Q: The target is a DUF1436 domain-containing protein from Bacillota.

Target sequence: MEVTFKNVDIYVDNSENLIAIPHGHSKKYSMAGLDIILTLSSPYNDEQLAIFLEDAMSKCFCQEADDTSGLSSLEKHLQIKGYSKATKSRRLVGFEWFADQGYVLMPTQKKRGFVHMEDKKINLGHEVSKEALAAAFREAMTLSI

Starting minibinder sequence: MSDEEEIEKLRKKMLKLAEDLKKNPDDGKKIKELLEAAEELYDIAKRNKGLKEKVIKVLHEIVEEVKKVPNEKNGNAYYIIKKIRQIILFLD

Predicted starting complex, target first:
């Protein structure tokens, strides 16, 4: 099956430390977070940030997600049971790729889950410089609440 | 209307929306309506903890139907399922 959409969830804490969770195939959910966790500690420059984002996106669909445990990849990584507890004081930025549109940075707000702020999404197209990617992520991170 | 009756009304509405999306996966209005219904189910489960498991079962049923929505040209089915799973995770 040809991949037409990729998603990386990027959790941001109050110090702007990053946890990236690329997504892959799930029998239960079609697509779910992988047990692959990438981290980037603040402070980081634009090149470090862009490489981190590119690396995380490159892991999408590299393996099947574990959908049997009832825990999200974030809960397993943090060793915290409870998605509400694991996401406390964290923002979520979606880093997405669409086969027809290219890359998107999606800010979210935490309201009965993490709701996409569609009116503030940042469309980057298919050909994205590291500078543009880092700038778009920083903007999406600032917009997320 | 009782919370149990409201859950069943929302279940029927969401199943119909999922069927409509199988025919037109790009219908943004129906996607929004489906996700709003999921948020209403969340609210019921938060205010009435005795119905939490019933709400979770409905949300899983909806996930099974949305998995059948075509996603070859866009990621709308994936986004819907991701959002519903987040709601389940917040309830659990």

A: All structures and outcomes here are model predictions, untested by experiment.

Q: Is the binder mutation L89T predicted to improve, impair or maintain binding?

A: It likely impairs binding greatly, so the starting design remains the current lead. L89, in the binder's fourth helix, rests against the target's S72 and Y83. With threonine, the model finds no reliable placement for the binder. A shorter side chain, branched next to the backbone, may fit this spot poorly.

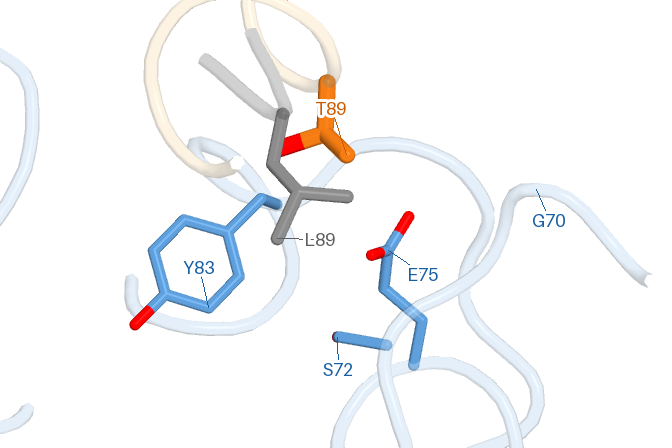
L89T near the target's G70, S72, E75 and Y83, with the old side chain gray, the new one orange and target residues blue. Only one of the repeated predictions is pictured each time, with dashes for its possible hydrogen bonds; some don't hold up in repeat predictions, and the text doesn't count them.

Q: Does L89I give better predicted affinity than the current lead has?

A: No, far poorer, and the binding pose is again uncertain. Isoleucine matches leucine in size and is also hydrophobic, but branches early, like threonine. This suggests that leucine's shape matters beside the target's Y83.

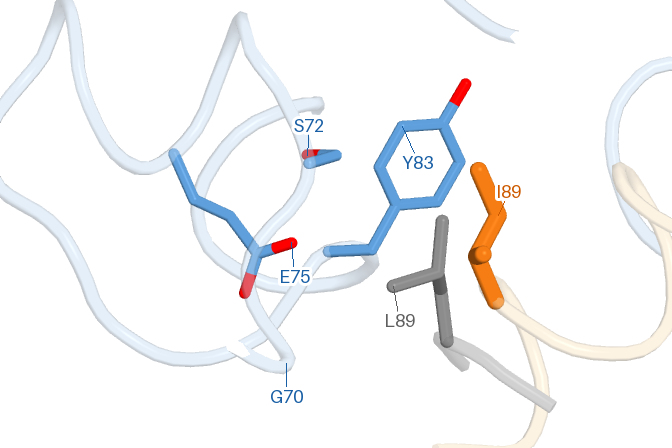
L89I near the target's G70, S72, E75 and Y83.

Q: Would Y79R likely compromise the binder's hold?

A: Unlikely; the predicted hold tightens, and this becomes the current lead. Tyrosine, also in helix 4, lies against the target's H116. Arginine keeps that contact, reaches the target's F5 and forms salt bridges with its E96 and E118. Matching this acidic patch probably outweighs the hydrogen bond lost between binder K82 and target N7.

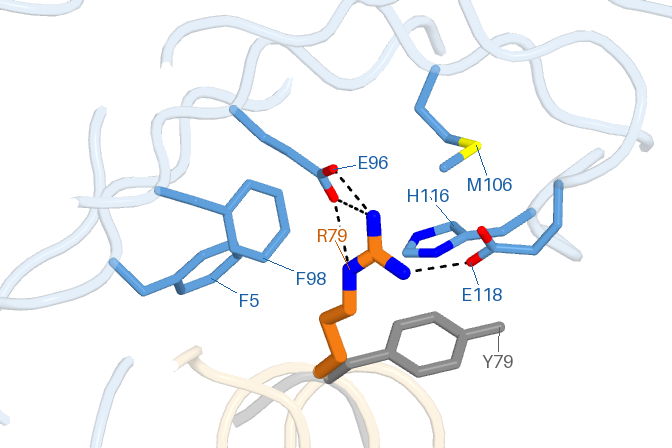
Y79R near the target's F5, E96, H116 and E118.

Q: Is the target expected to be bound less tightly after K82Y?

A: No, more tightly, so K82Y joins Y79R in the current lead. Lysine, a helical turn beyond R79, touches the target's N7 and forms a salt bridge with its D9. Tyrosine hydrogen-bonds to D9 and lies against both D9 and the target's H116, which R79 stops touching. The ring may cover these strands better while retaining a polar partner for D9.

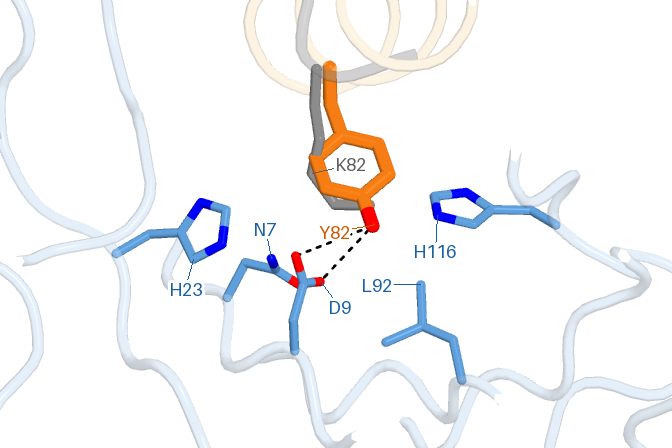
K82Y near the target's N7, D9, H23 and H116.

Q: What is the estimate for Y42E: improved, impaired or maintained binding?

A: Likely impaired, so it is dropped. Y42, in helix 2, leans on the target's R112, which glutamate hardly reaches. Binder Q86 also loses contact with target Y83. An opposite charge apparently cannot replace the ring's broad surface here.

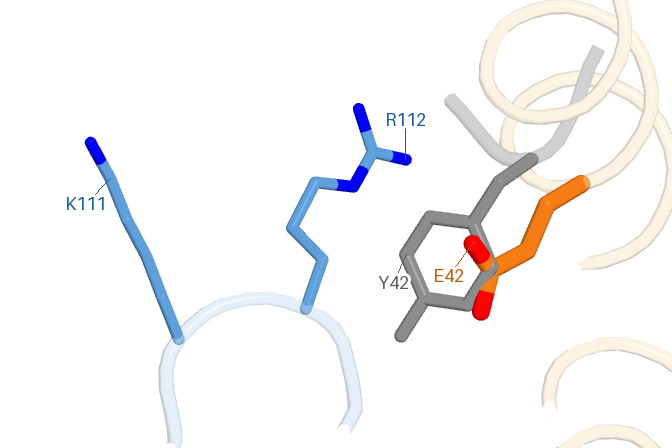
Y42E near the target's K111 and R112.

Q: Does the reversal R79Y give better computed affinity than the current lead has?

A: No, far poorer, so arginine stays. Tyrosine touches the target's H116 and hydrogen-bonds to its E118, but gives up both the F5 contact and the salt bridges to E96 and E118. Binder Y82 also loses H116. This supports the inference that the acidic patch favors a positive charge.

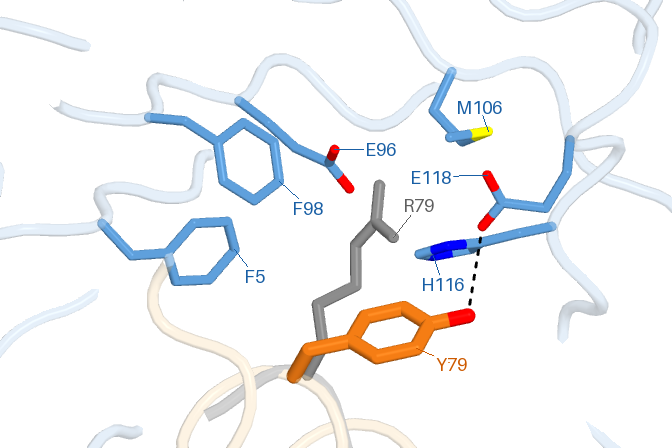
R79Y near the target's F5, E96, H116 and E118.

Q: Would F90W be expected to weaken the hold?

A: No, it probably stays about the same, and F90 is kept. Near the end of helix 4, phenylalanine nestles among the target's Y83, K110, G113 and F114. Tryptophan adds S84 and R112 but loses F114. The site seems to accept a larger ring without rewarding it.

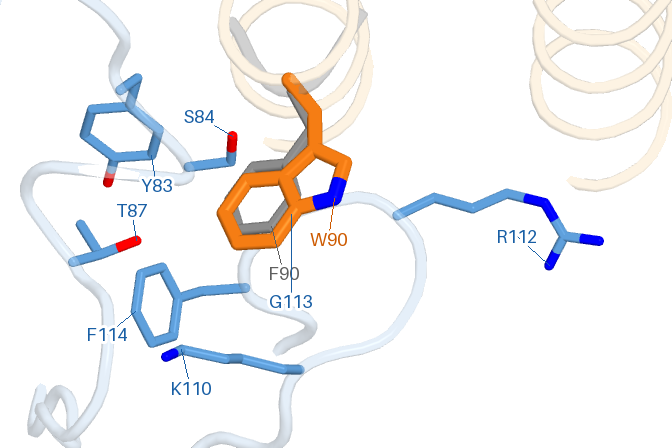
F90W near the target's Y83, S84, K110, R112, G113 and F114.

Q: Will the modelled binding be looser after K83E?

A: No, tighter, and the current lead becomes Y79R/K82Y/K83E. The binder's K83, in helix 4, has no lasting contact at this stage. Glutamate touches the target's V115 and hydrogen-bonds to its H116, including the backbone. Binder Y78 also gains a hydrogen bond to target N7. The benefit could come from these contacts or from removing the lysine.

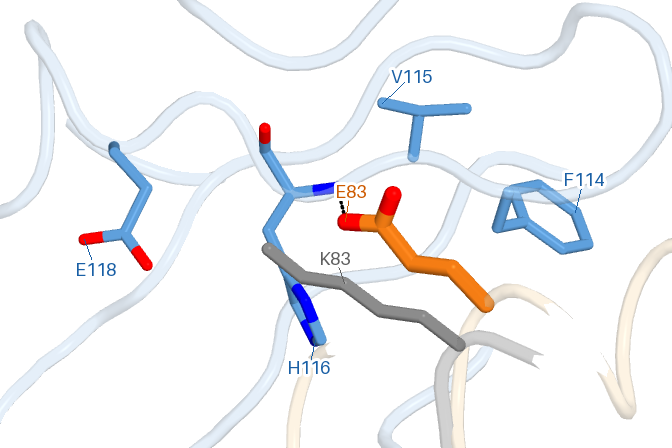
K83E near the target's V115 and H116.

Q: Should K73F improve, impair or maintain predicted binding?

A: It likely maintains it, and the current lead is unchanged. This binder loop residue hydrogen-bonds to the target's Q101 through its own backbone. Phenylalanine keeps that bond and adds nothing, so the side chain seems to matter little.

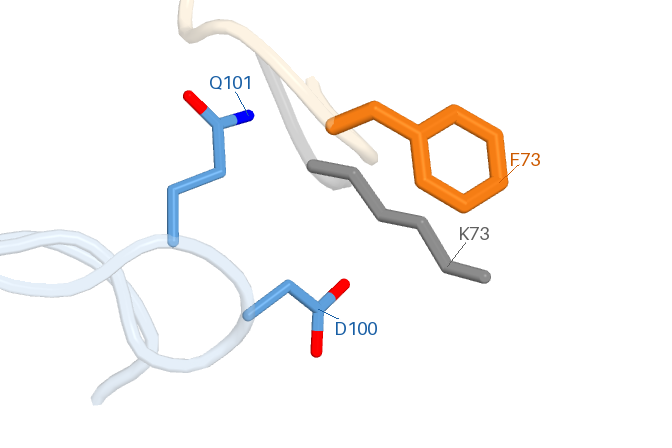
K73F near the target's D100 and Q101.

Q: Does E83A give better predicted affinity?

A: No, about equal, so E83 stays. Alanine loses glutamate's contacts with the target's V115 and H116, while binder R79 picks up a hydrogen bond to H116. Since alanine does about as well, the earlier gain may owe more to removing lysine than to glutamate's own bonds.

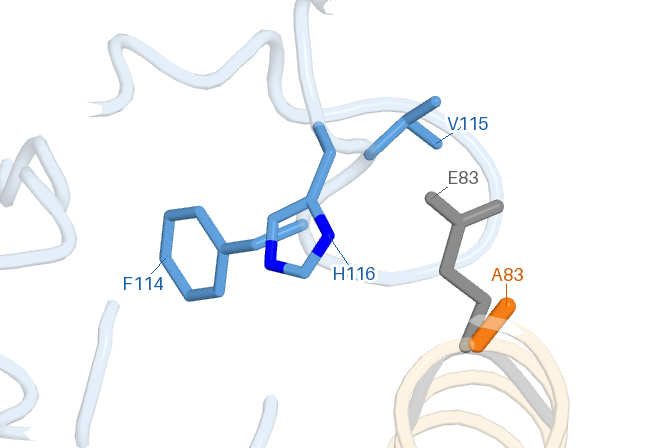
E83A near the target's F114, V115 and H116.

Q: Would Y78F likely compromise the hold?

A: Unlikely; the predicted hold is much the same, and tyrosine is retained. Both rings, on helix 4, sit against the target's F5, N7 and M31. Phenylalanine lacks the hydroxyl that bonds to N7, so that bond appears dispensable.

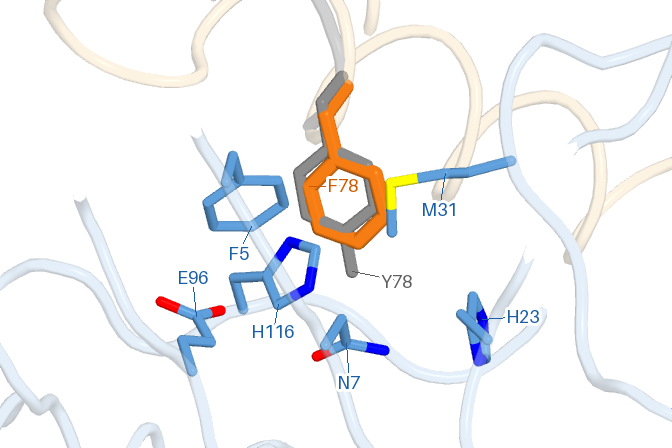
Y78F near the target's F5, N7 and M31.

Q: Is the target predicted to be bound less tightly after K67M?

A: No, about equally tightly, and the current lead stands. Lysine, in helix 3, hydrogen-bonds to the backbone of the target's K27. Methionine instead rests against Y29 and S30 in the same target loop, apparently an even trade.

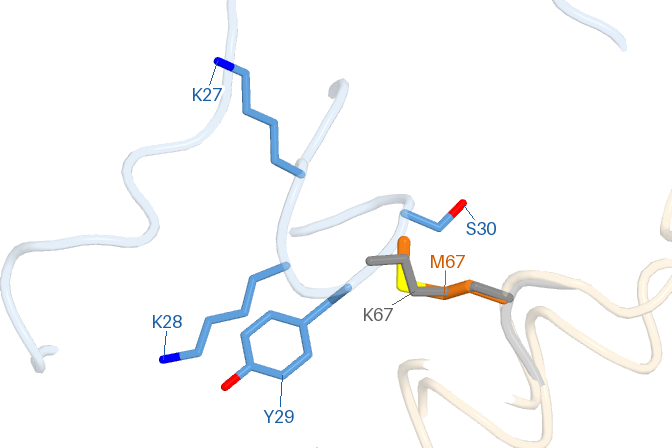
K67M near the target's K27, Y29 and S30.

Q: Is R85E expected to improve, impair or maintain binding?

A: It likely impairs binding and is not kept. Arginine, in helix 4, lies along the target's Y29. Glutamate still touches Y29 and adds hydrogen bonds to the target's S30. However, binder H60 loses its contacts with Y29, and binder K67 loses its bond to the target's K27 backbone. The new bonds may come at the cost of helix 3's grip on this loop.

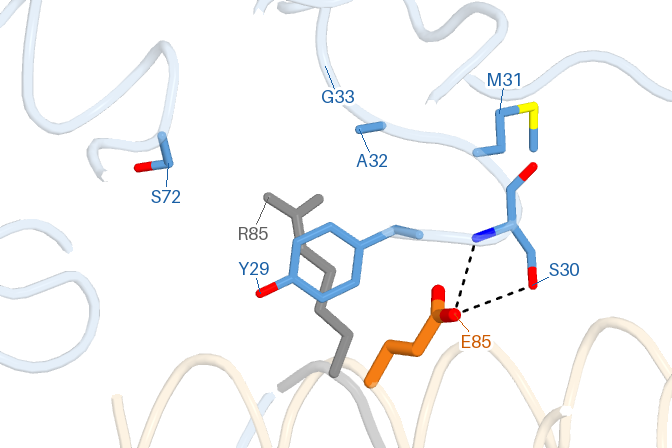
R85E near the target's Y29 and S30.

Q: Does K73H give better computed affinity than the current lead has?

A: No, about equal, so lysine stays. Histidine preserves the loop's backbone bond to the target's Q101, and also touches and hydrogen-bonds to its D100. These additions bring no evident benefit, again suggesting a tolerant position.

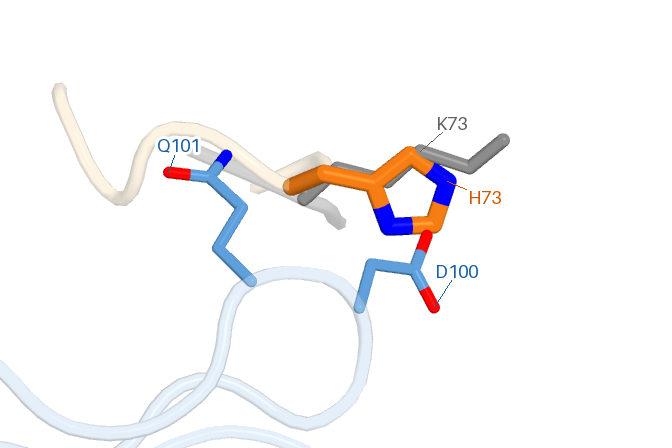
K73H near the target's D100 and Q101.

Q: Would E39K likely loosen the hold?

A: Yes, it is predicted to, and it is set aside. Glutamate, in helix 2, touches the target's R112 and forms a salt bridge with it. Lysine keeps only the touch, and binder I87 loses contact with R112. Placing a positive charge beside that arginine is a plausible cause.

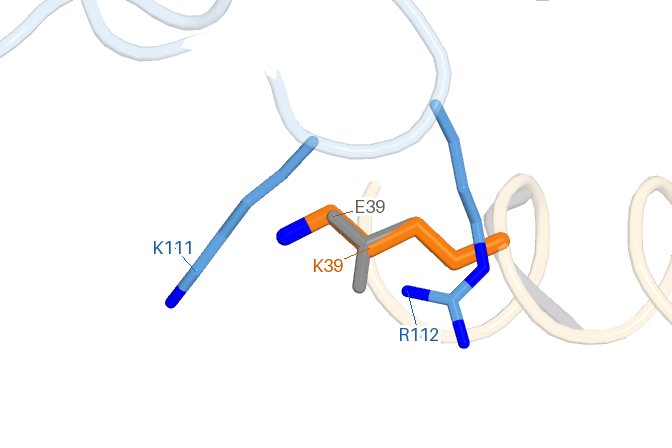
E39K near the target's K111 and R112.

Q: Is the target expected to be bound less tightly after E39N?

A: No, about as tightly, and E39 remains. Asparagine also keeps contact with the target's R112 without the salt bridge. Lysine's penalty therefore seems to come from its charge rather than from the missing bridge.

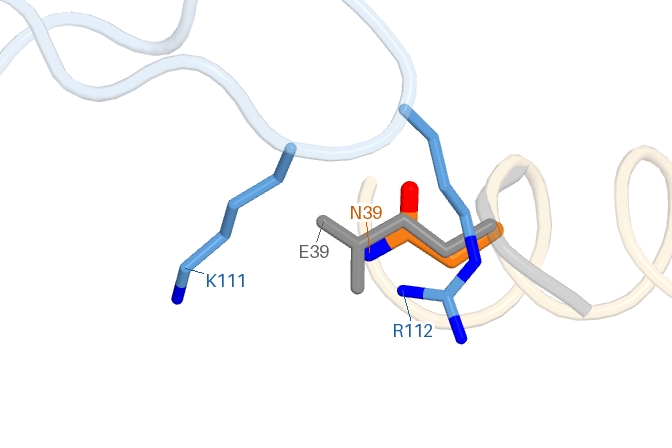
E39N near the target's K111 and R112.

Q: Is Y78L predicted to improve, impair or maintain binding?

A: It likely impairs binding, so tyrosine stays. Leucine still meets the target's F5 and M31 and adds S30, but loses N7 altogether. Binder R79 also sits less closely against target E118. Since phenylalanine is tolerated, this surface probably prefers a flat aromatic ring.

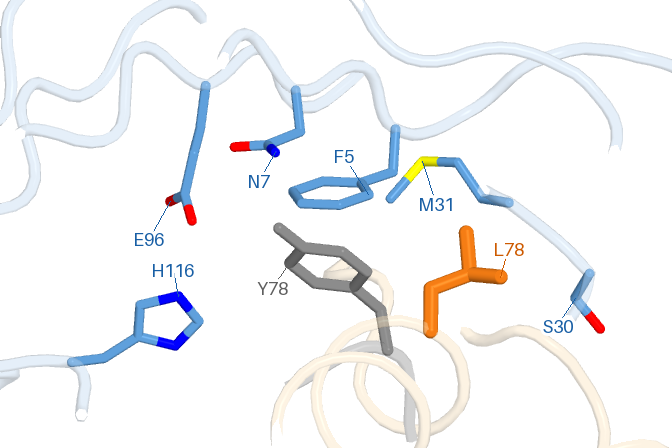
Y78L near the target's F5, N7, S30 and M31.

Q: Does D43S give better predicted affinity?

A: No, about equal, and the current lead is unchanged. Aspartate, in helix 2, forms a salt bridge with the target's R112, while serine makes no lasting contact. Binder E39 still pairs with R112, which may explain why the loss matters little.

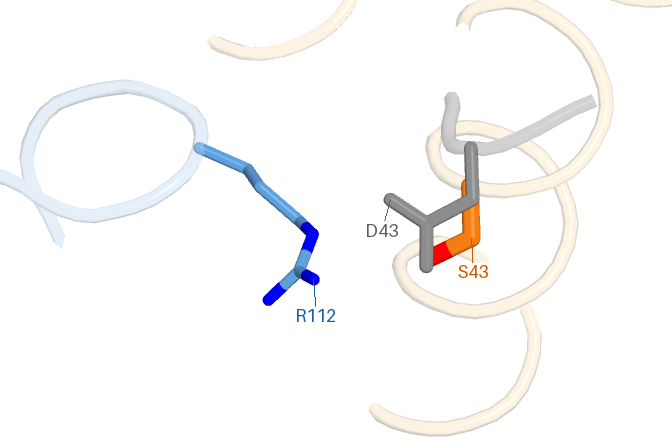
D43S near the target's R112.

Q: Which design comes out best overall?

A: The one carrying Y79R/K82Y/K83E. It is predicted to bind far better than the starting design, and its interface is modelled with confidence.

Final sequence: MSDEEEIEKLRKKMLKLAEDLKKNPDDGKKIKELLEAAEELYDIAKRNKGLKEKVIKVLHEIVEEVKKVPNEKNGNAYRIIYEIRQIILFLD

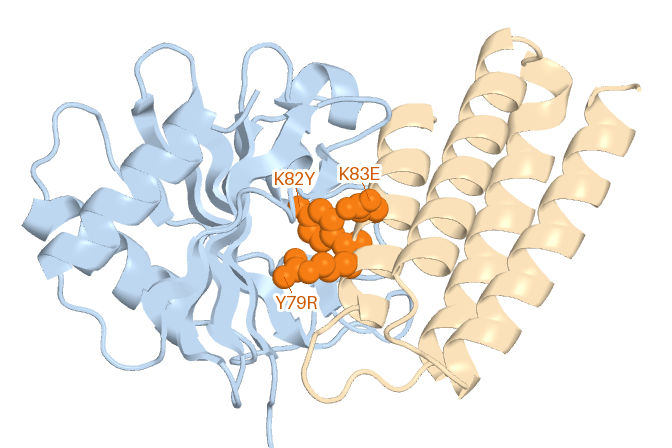
The whole final complex, with the target pale blue, the binder pale orange and the side chains that differ from the start as orange spheres.

Q: What does this target want from a binder?

A: The predictions favor an interface carried mainly by helix 4. They favor an aromatic ring at binder position 78 against the target's F5, N7 and M31, arginine at 79 for its E96 and E118, and tyrosine at 82 over its D9 and H116. Binder position 83 does better with glutamate, or apparently alanine, than with lysine. Arginine at 85 suits the target's Y29 loop, while leucine at 89 and a large aromatic at 90 suit the surface around the target's Y83.

On helix 2, they favor tyrosine at 42 against the target's R112, with an acidic or neutral residue at 39. The salt bridges from binder positions 39 and 43 each seem dispensable alone, and positions 67 and 73 tolerate the changes tried.

The binder changes they most disfavor are threonine or isoleucine at 89 and a return to tyrosine at 79. Lysine at 39, glutamate at 42 or 85, and leucine at 78 are also predicted to weaken binding.